# Fitting a minibinder to a Marinobacter antirestriction protein

A methionine lies on a helix of this Marinobacter antirestriction protein, right beside a phenylalanine, offering a flexible, greasy surface to our 66-residue minibinder. All the structures and outcomes here are model predictions, untested by experiment.

Target sequence: MVPRSKPEETPMTEQAIETPLICSRVSDEQRMNILPRYAGKHFMLLEGLIYKVMGEYSEAYQGGYWIMWELSNGAFYMAPGDRRETFPMTCAGNWYSGTMTADAAGVVACLVAFNRLAWHTREERFINLFYGLREWAAEHPEASEIFAAID

Starting binder: MKELLRNHFSPSQMVYAYLLKKEGMSIDEIIDKIAELSEDDLEEVERLVEKYGDDFYEDFVEKFLR

Backbone model:
Amino acid sequence: MVPRSKPEETPMTEQAIETPLICSRVSDEQRMNILPRYAGKHFMLLEGLIYKVMGEYSEAYQGGYWIMWELSNGAFYMAPGDRRETFPMTCAGNWYSGTMTADAAGVVACLVAFNRLAWHTREERFINLFYGLREWAAEHPEASEIFAAID
Amino acid sequence: MKELLRNHFSPSQMVYAYLLKKEGMSIDEIIDKIAELSEDDLEEVERLVEKYGDDFYEDFVEKFLR
């Protein structure tokens, strides 16, 4: 009953204890709770920094509603709400230039913001948010672009 | 009223509004203050969260809609 039909592929490491990451959309009723929950007293600074970073990476960004997502590993992120939209993304510091979906751009903006806030506040919570979101980014369909942008 | 405020302000602005309401600020004063945030507001919001501690977090979820 337990085994799934499987080709002959043998895993190189035993990831049997690994739990798949689950990404859940935050309801409109819960949106105001998310930032204080994850950022503590820094919630206003974090939100502002995420939007600032998005504007730094994409001249096409003009504001708007953002979707918030919770991850089963204890992290979260947010992304521009028009999921059909793509953003030209540039980072002068590492010479990255490319185009991402709104969701991937949000992942980039949050990773950069979490990293900056970790250095600014010295709080371990932002280090944990960074690595938790990075784990999700590694599973993202646009992982190559995301990691190139934040490198 | 709650829906109207949500349509004009970000999630963080709404949380700050709740904190200012707990401080006794009138609705009109709150709207004027959060519509034009400054660096002083970043310090104030952090102070208020520390002041209210974990009670803020649980109370906000329950009471903000009032």

That methionine is the target's Met44. With Phe43, it meets the binder's second and fourth helices, while the target's Met32 and Pro36 meet the second and fifth. Polar contacts come from binder Ser10 and Ser12, hydrogen-bonded to target Glu47, and binder Glu46 and Glu50, paired with His42 and Lys41 in a target loop. Each trial makes substitutions in the incumbent, the best binder so far.

## Trial 1: p.Ser12Pro+p.Val45Leu+p.Val61Phe

The p.Ser12Pro+p.Val45Leu+p.Val61Phe variant is predicted to bind far more weakly than the incumbent. It has no reliable placement on the target. Binder Ser12 hydrogen-bonds to target Glu47 through both side chain and backbone, and proline has neither the hydroxyl nor the amide hydrogen. That is my suspect, but the binder also gains bulk at position 45, against target Phe43 and Met44, and at 61, which only grazes target Asn33. We keep the starting design.

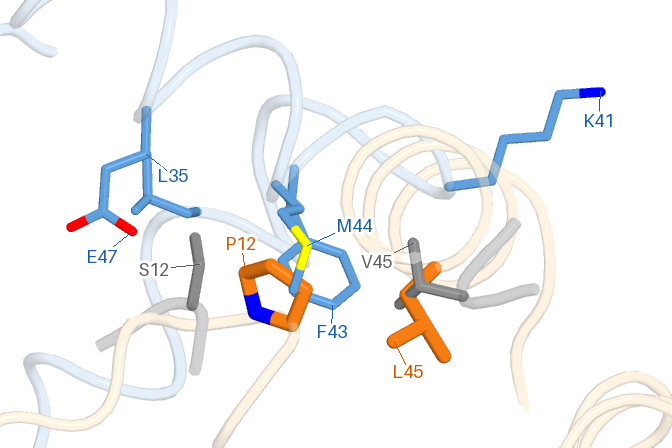
Binder p.Ser12Pro and p.Val45Leu laid onto the earlier pose near target Phe43, Met44 and Glu47, with old side chains gray, new ones orange and target residues blue. Here and below, any dashes link polar atoms that lie close in one sampled model; some don't hold up in repeat predictions, and the text doesn't count them.

## Trial 2: p.Val15Ile+p.Leu37Gly+p.Leu42Tyr

My prediction is that p.Val15Ile+p.Leu37Gly+p.Leu42Tyr strengthens binding, and all three go forward. In the binder's second helix, Ile15 keeps valine's contacts with target Pro36 and Phe43 but leaves Met32. Gly37, in a binder loop, gives up target Met44, while binder Tyr42 covers target Met44 and Leu45 as leucine did. Larger side chains at 15 and 42 may fill these hydrophobic surfaces better, though this trial cannot apportion credit.

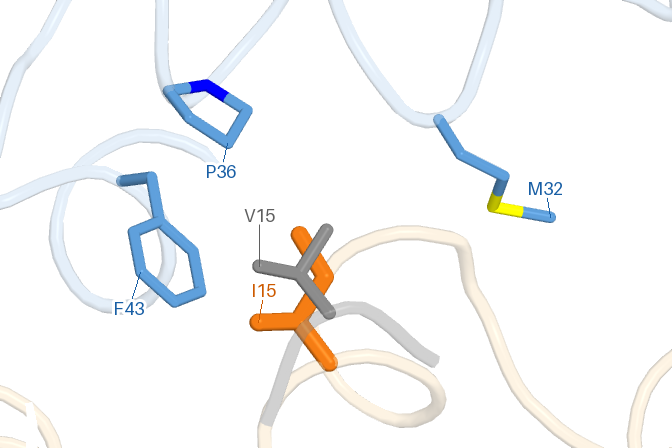
Binder p.Val15Ile beside target Met32, Pro36 and Phe43.

## Trial 3: p.Lys63Glu

Next is p.Lys63Glu, which is modelled to bind more strongly than the incumbent and replaces it. Neither lysine nor glutamate at this spot in the binder's fifth helix touches the target consistently, so the contacts offer no explanation. An effect on overall charge or helix stability is possible.

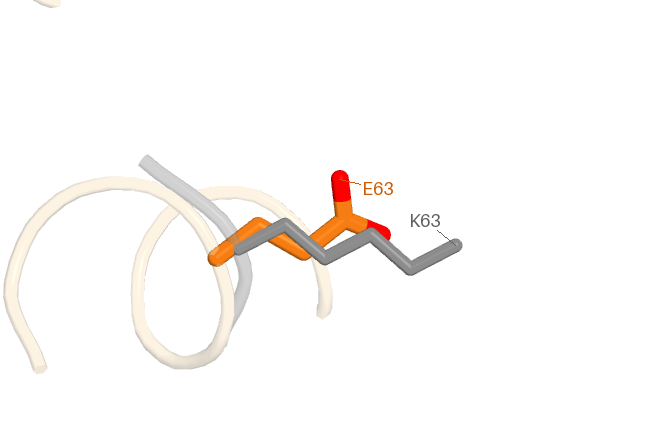
Binder p.Lys63Glu, with no target residue near enough to draw.

## Trial 4: p.Val49Ala

According to the structural model, p.Val49Ala decreases binding, so valine stays. From the binder's fourth helix, Val49 reaches both Lys41 and Phe43 of the target, whereas alanine reaches only Lys41. I infer that valine's branches usefully cover part of the aromatic ring.

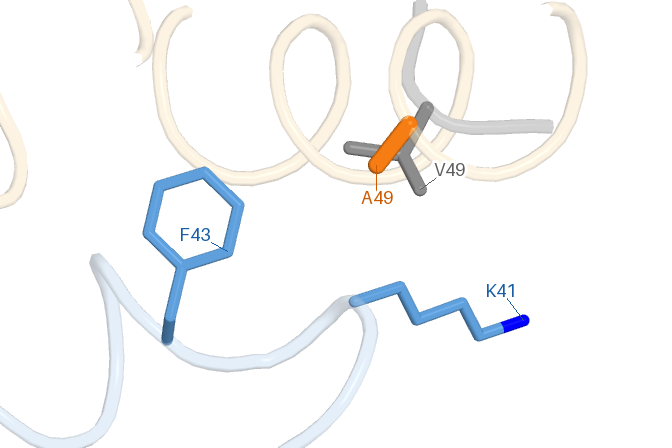
Binder p.Val49Ala beside target Lys41 and Phe43.

## Trial 5: p.Tyr16Arg

For p.Tyr16Arg, computed binding is much weaker than the incumbent's, and the substitution is dropped. Binder Tyr16 rests on target Met44, and with arginine there the model finds no convincing pose. Methionine sits comfortably against an aromatic ring, and a flexible, charged side chain is probably a poor replacement.

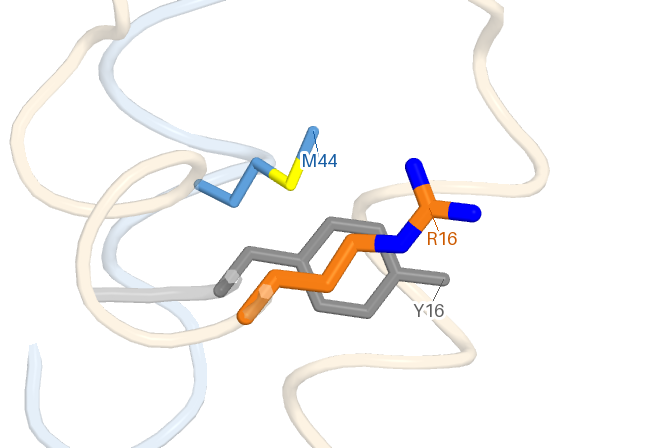
Binder p.Tyr16Arg laid onto the earlier pose beside target Met44.

## Trial 6: p.Ile15Arg

I expect p.Ile15Arg to weaken binding greatly, so isoleucine stays. Binder Arg15 still lies against target Pro36 and Phe43, and even adds hydrogen bonds to Asn33 and the Met32 backbone. Meanwhile, binder Tyr57 loses target Pro36 and binder Leu65 loses target Met32. The new bonds apparently cannot pay for putting a charge in a hydrophobic patch and unsettling its neighbours.

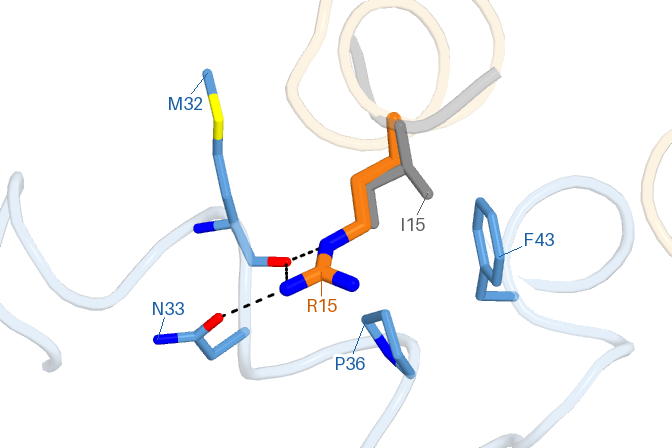
Binder p.Ile15Arg among target Met32, Asn33, Pro36 and Phe43.

## Trial 7: p.Glu50Arg

With p.Glu50Arg, the binder is predicted to bind far more weakly than the incumbent, which stands. Binder Glu50, in the fourth helix, forms a salt bridge with target Lys41, and the arginine variant cannot be placed with confidence. Most likely, reversing the charge turns that attraction into repulsion.

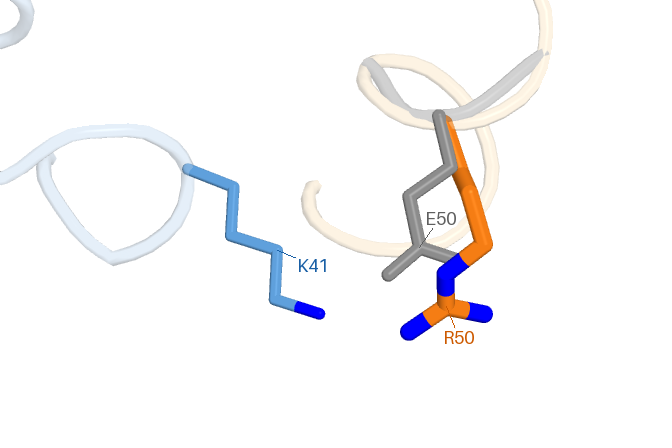
Binder p.Glu50Arg laid onto the earlier pose beside target Lys41.

## Trial 8: p.Pro11His

In the model, p.Pro11His sharply decreases binding and is discarded. Binder Pro11, at the start of the second helix, nestles against target Arg31, Met32 and Met68. Histidine keeps the first two but misses Met68, and binder Leu65 comes off target Met32. Proline's compact, nonpolar ring seems to fit this corner better, and it also suits the first turn of a helix.

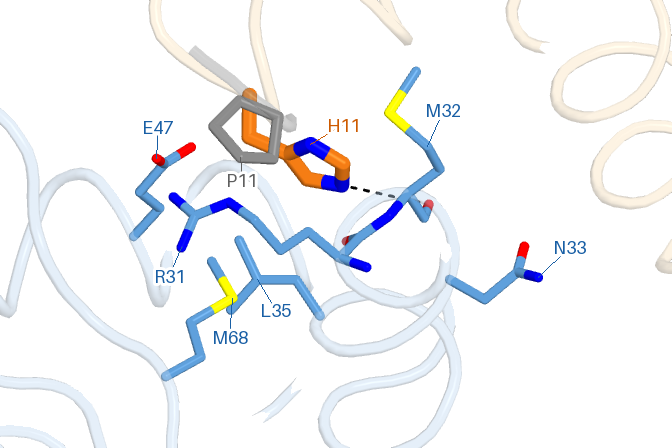
Binder p.Pro11His near target Arg31, Met32 and Met68.

## Trial 9: p.Ser12Ile+p.Tyr57Val

Predicted binding for p.Ser12Ile+p.Tyr57Val falls far below the incumbent's, and neither is kept. No dependable pose emerges. Isoleucine removes binder Ser12's hydroxyl, a partner for target Glu47, and adds bulk near Phe43 and Met44. Valine shortens the binder side chain that rests on target Pro36. Either could hurt, although both variants lacking Ser12 have now lost their pose.

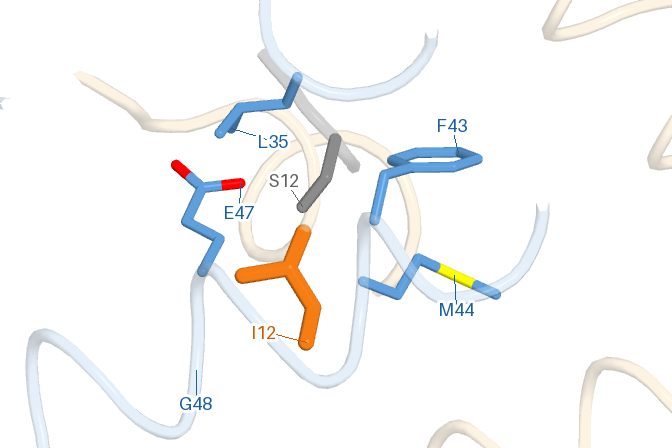
Binder p.Ser12Ile near target Phe43, Met44 and Glu47.

## Trial 10: p.Ile15Val

My expectation is that p.Ile15Val, which restores the starting residue, weakens binding greatly; we retain isoleucine. Binder Val15 touches the same target residues, Pro36 and Phe43. Elsewhere, binder Glu46 stops leaning on target His42, while binder Arg6 and Tyr57 pick up target Met32 and Asn33, respectively. These shifts hardly explain so large a drop, but the trial isolates isoleucine's value in this background. Perhaps its extra carbon makes a snugger fit.

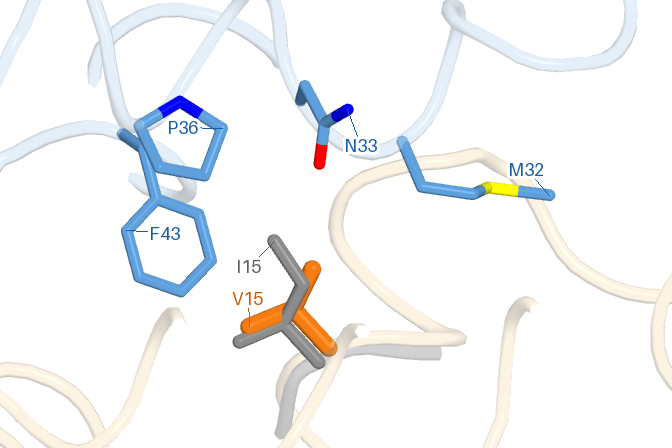
Binder p.Ile15Val near target Pro36 and Phe43.

## Trial 11: p.Tyr16Leu+p.Tyr42Lys+p.Tyr57Met

Now take p.Tyr16Leu+p.Tyr42Lys+p.Tyr57Met, computed to bind much more weakly than the incumbent and set aside. The contacts look deceptively intact: binder Leu16 still meets target Met44, binder Lys42 meets target Met44 and Leu45, and binder Met57 adds target Asn33 to Pro36. Yet both rings around the target's Met44 are gone, one replaced by a charged chain. I suspect poorer packing, without being able to blame one substitution.

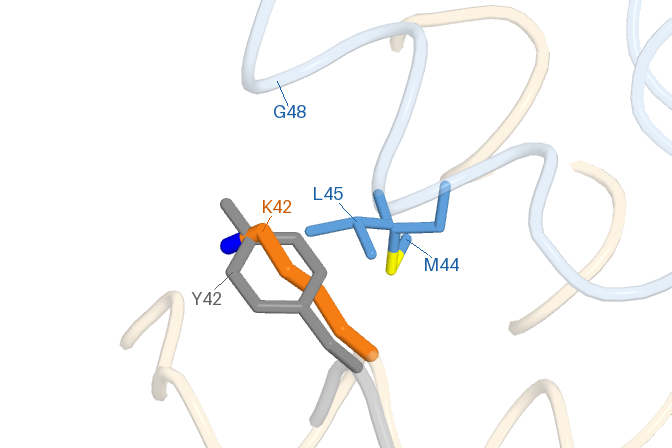
Binder p.Tyr42Lys beside target Met44 and Leu45.

## Trial 12: p.Gln13Met

The model has p.Gln13Met leaving binding essentially unaffected, so glutamine remains. Binder Gln13, in the second helix, only brushes target Met44 and Glu47, and methionine brushes just Glu47. The position seems too peripheral for added hydrophobicity to help.

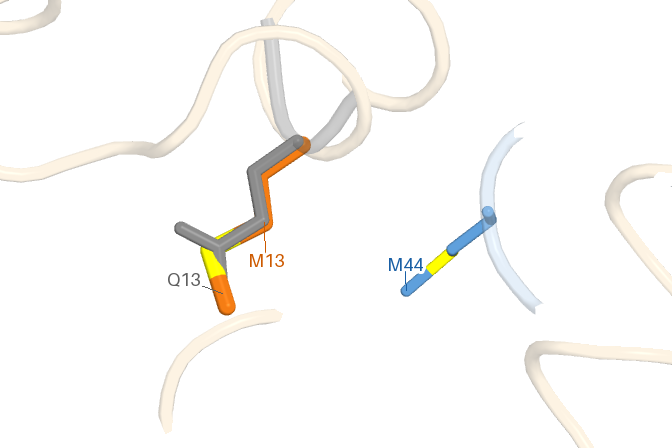
Binder p.Gln13Met near target Met44.

## Trial 13: p.Pro11Lys+p.Tyr42Pro+p.Val49Ala

The p.Pro11Lys+p.Tyr42Pro+p.Val49Ala variant has far weaker predicted binding than the incumbent and goes no further. Its pose is uncertain, so I can only reason from the old contacts. Binder Lys11 would bring a positive charge near target Arg31, while Pro42 removes a ring from target Met44 and Leu45 and may distort the binder's fourth helix. Binder Ala49 is already unfavorable alone.

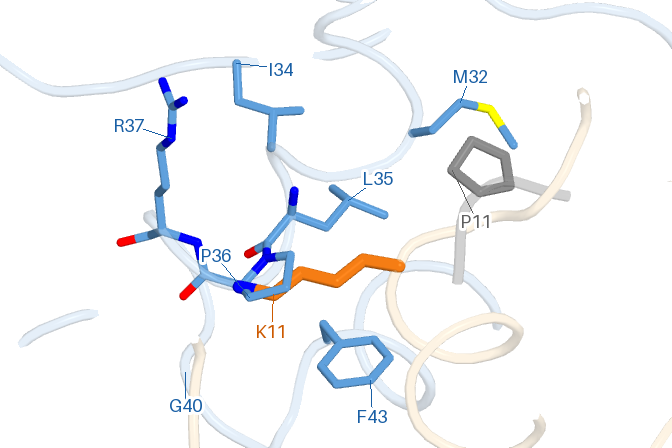
Binder p.Pro11Lys laid onto the earlier pose, with target Met32, Leu35, Pro36 and Phe43 among the residues drawn.

## Trial 14: p.Tyr16Phe

I predict that p.Tyr16Phe leaves binding about unchanged, and the incumbent keeps its tyrosine. Binder Phe16 lies on target Met44 just as tyrosine does. The hydroxyl therefore looks dispensable, and, given the result with arginine, the ring probably does the work.

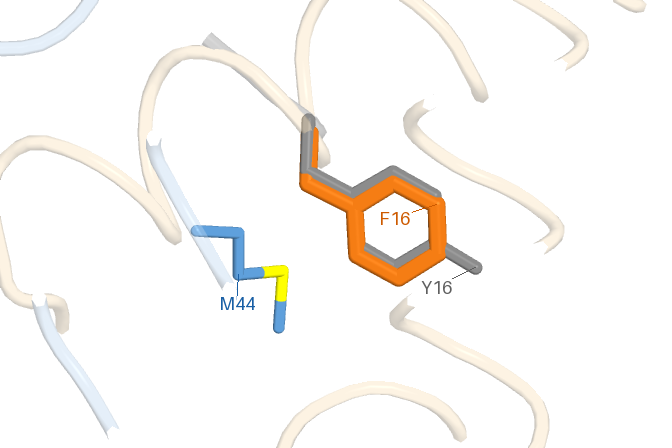
Binder p.Tyr16Phe against target Met44.

## Trial 15: p.Tyr16Ile+p.Glu46Trp+p.Glu50Val

With p.Tyr16Ile+p.Glu46Trp+p.Glu50Val, modelled binding is far weaker than the incumbent's, and none is adopted. The binder shifts on the target. Its Ile16 still touches target Met44, but its Trp46 trades the hydrogen bond to target His42 for packing against Gly40, Lys41 and Phe43. Binder Val50 loses the salt bridge and has no lasting contact, and binder Pro11 slips off target Met32. Added hydrophobic surface seems a poor exchange for the acids, though the ring lost at 16 may contribute.

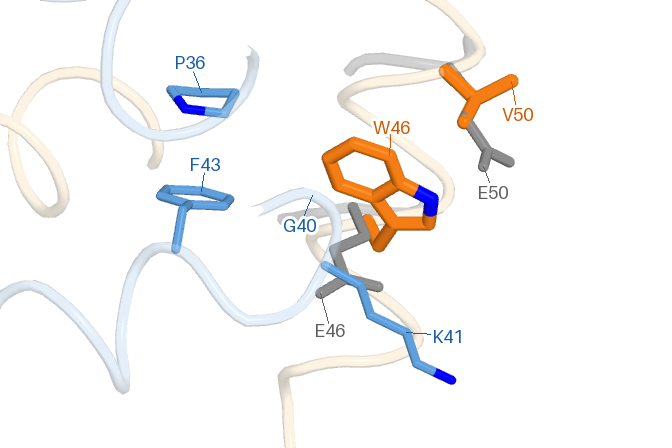
Binder p.Glu46Trp and p.Glu50Val near target Gly40, Lys41 and Phe43, with the old binder laid onto the new pose.

## Trial 16: p.Pro11Ser+p.Glu50Lys

By the model's account, p.Pro11Ser+p.Glu50Lys greatly decreases binding, so the incumbent holds. Binder Ser11 merely skims target Arg31, Met32 and Met68, where proline fits closely. Binder Lys50 puts a positive charge next to target Lys41 in place of the salt bridge. Both plausibly cost something, in keeping with the single substitutions at these positions.

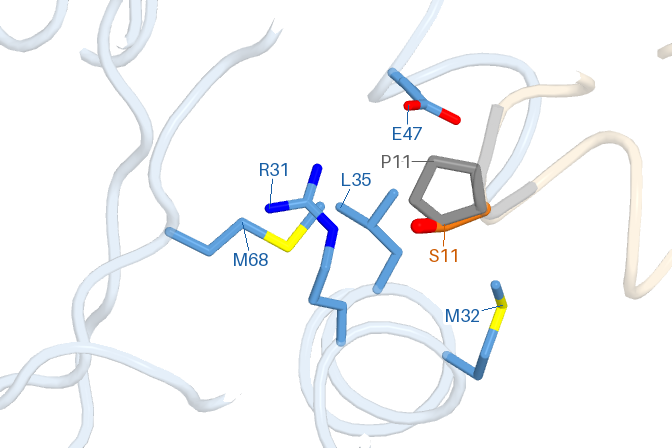
Binder p.Pro11Ser near target Arg31, Met32 and Met68.

## Trial 17: p.Ser26Thr+p.Tyr57Leu

For p.Ser26Thr+p.Tyr57Leu, predicted binding is stronger than the incumbent's, and both are carried forward. Binder position 26 lies in a loop and has no persistent target contact with either residue. Binder Leu57, in the fifth helix, keeps target Pro36 and adds Asn33, while binder Val49 loses target Phe43. Leucine may fit better, but Met57 makes the same contacts in a much poorer variant, and threonine's share is unknown.

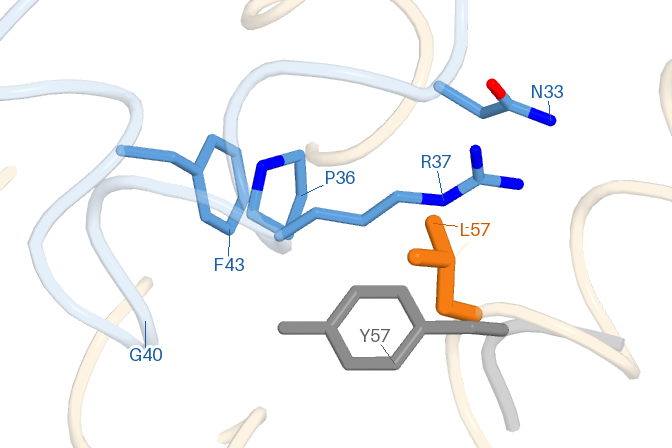
Binder p.Tyr57Leu near target Asn33, Pro36 and Arg37.

## The final design

The best design carries p.Val15Ile+p.Ser26Thr+p.Leu37Gly+p.Leu42Tyr+p.Tyr57Leu+p.Lys63Glu. It is predicted to bind far more strongly than the starting binder, with a confidently modelled interface.

Final binder: MKELLRNHFSPSQMIYAYLLKKEGMTIDEIIDKIAEGSEDDYEEVERLVEKYGDDFLEDFVEEFLR

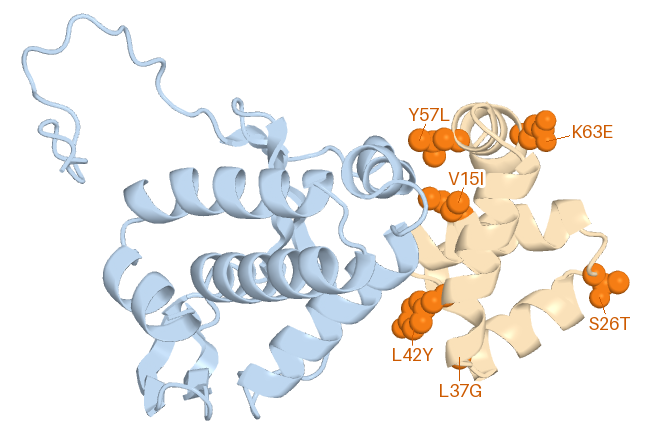
The final complex, with the target pale blue, the binder pale orange and side chains that differ from the start as orange spheres.

## What this target wants

The predictions favor a close-fitting hydrophobic center. On the binder, that means isoleucine at 15 against target Pro36 and Phe43, an aromatic ring at 16 on target Met44, and proline at 11 against target Arg31, Met32 and Met68. Valine is preferred to alanine at 49, beside target Lys41. Binder Tyr42, over target Met44 and Leu45, and binder Leu57, over target Asn33 and Pro36, belong to improved variants, but neither is tested alone.

Around that center, the predictions favor matched polar partners, most clearly binder Glu50 for target Lys41. Binder Ser12 for target Glu47 and binder Glu46 for target His42 look worth keeping, though they are only ever replaced in combinations. Away from the interface, glutamate is favored over lysine at binder position 63, for reasons the contacts do not reveal.

In the binder, avoid arginine at 15 or 16, positive charge at 50, histidine at 11 and shorter side chains at 15 or 49. Be wary, too, of new hydrogen bonds that come at the expense of hydrophobic fit.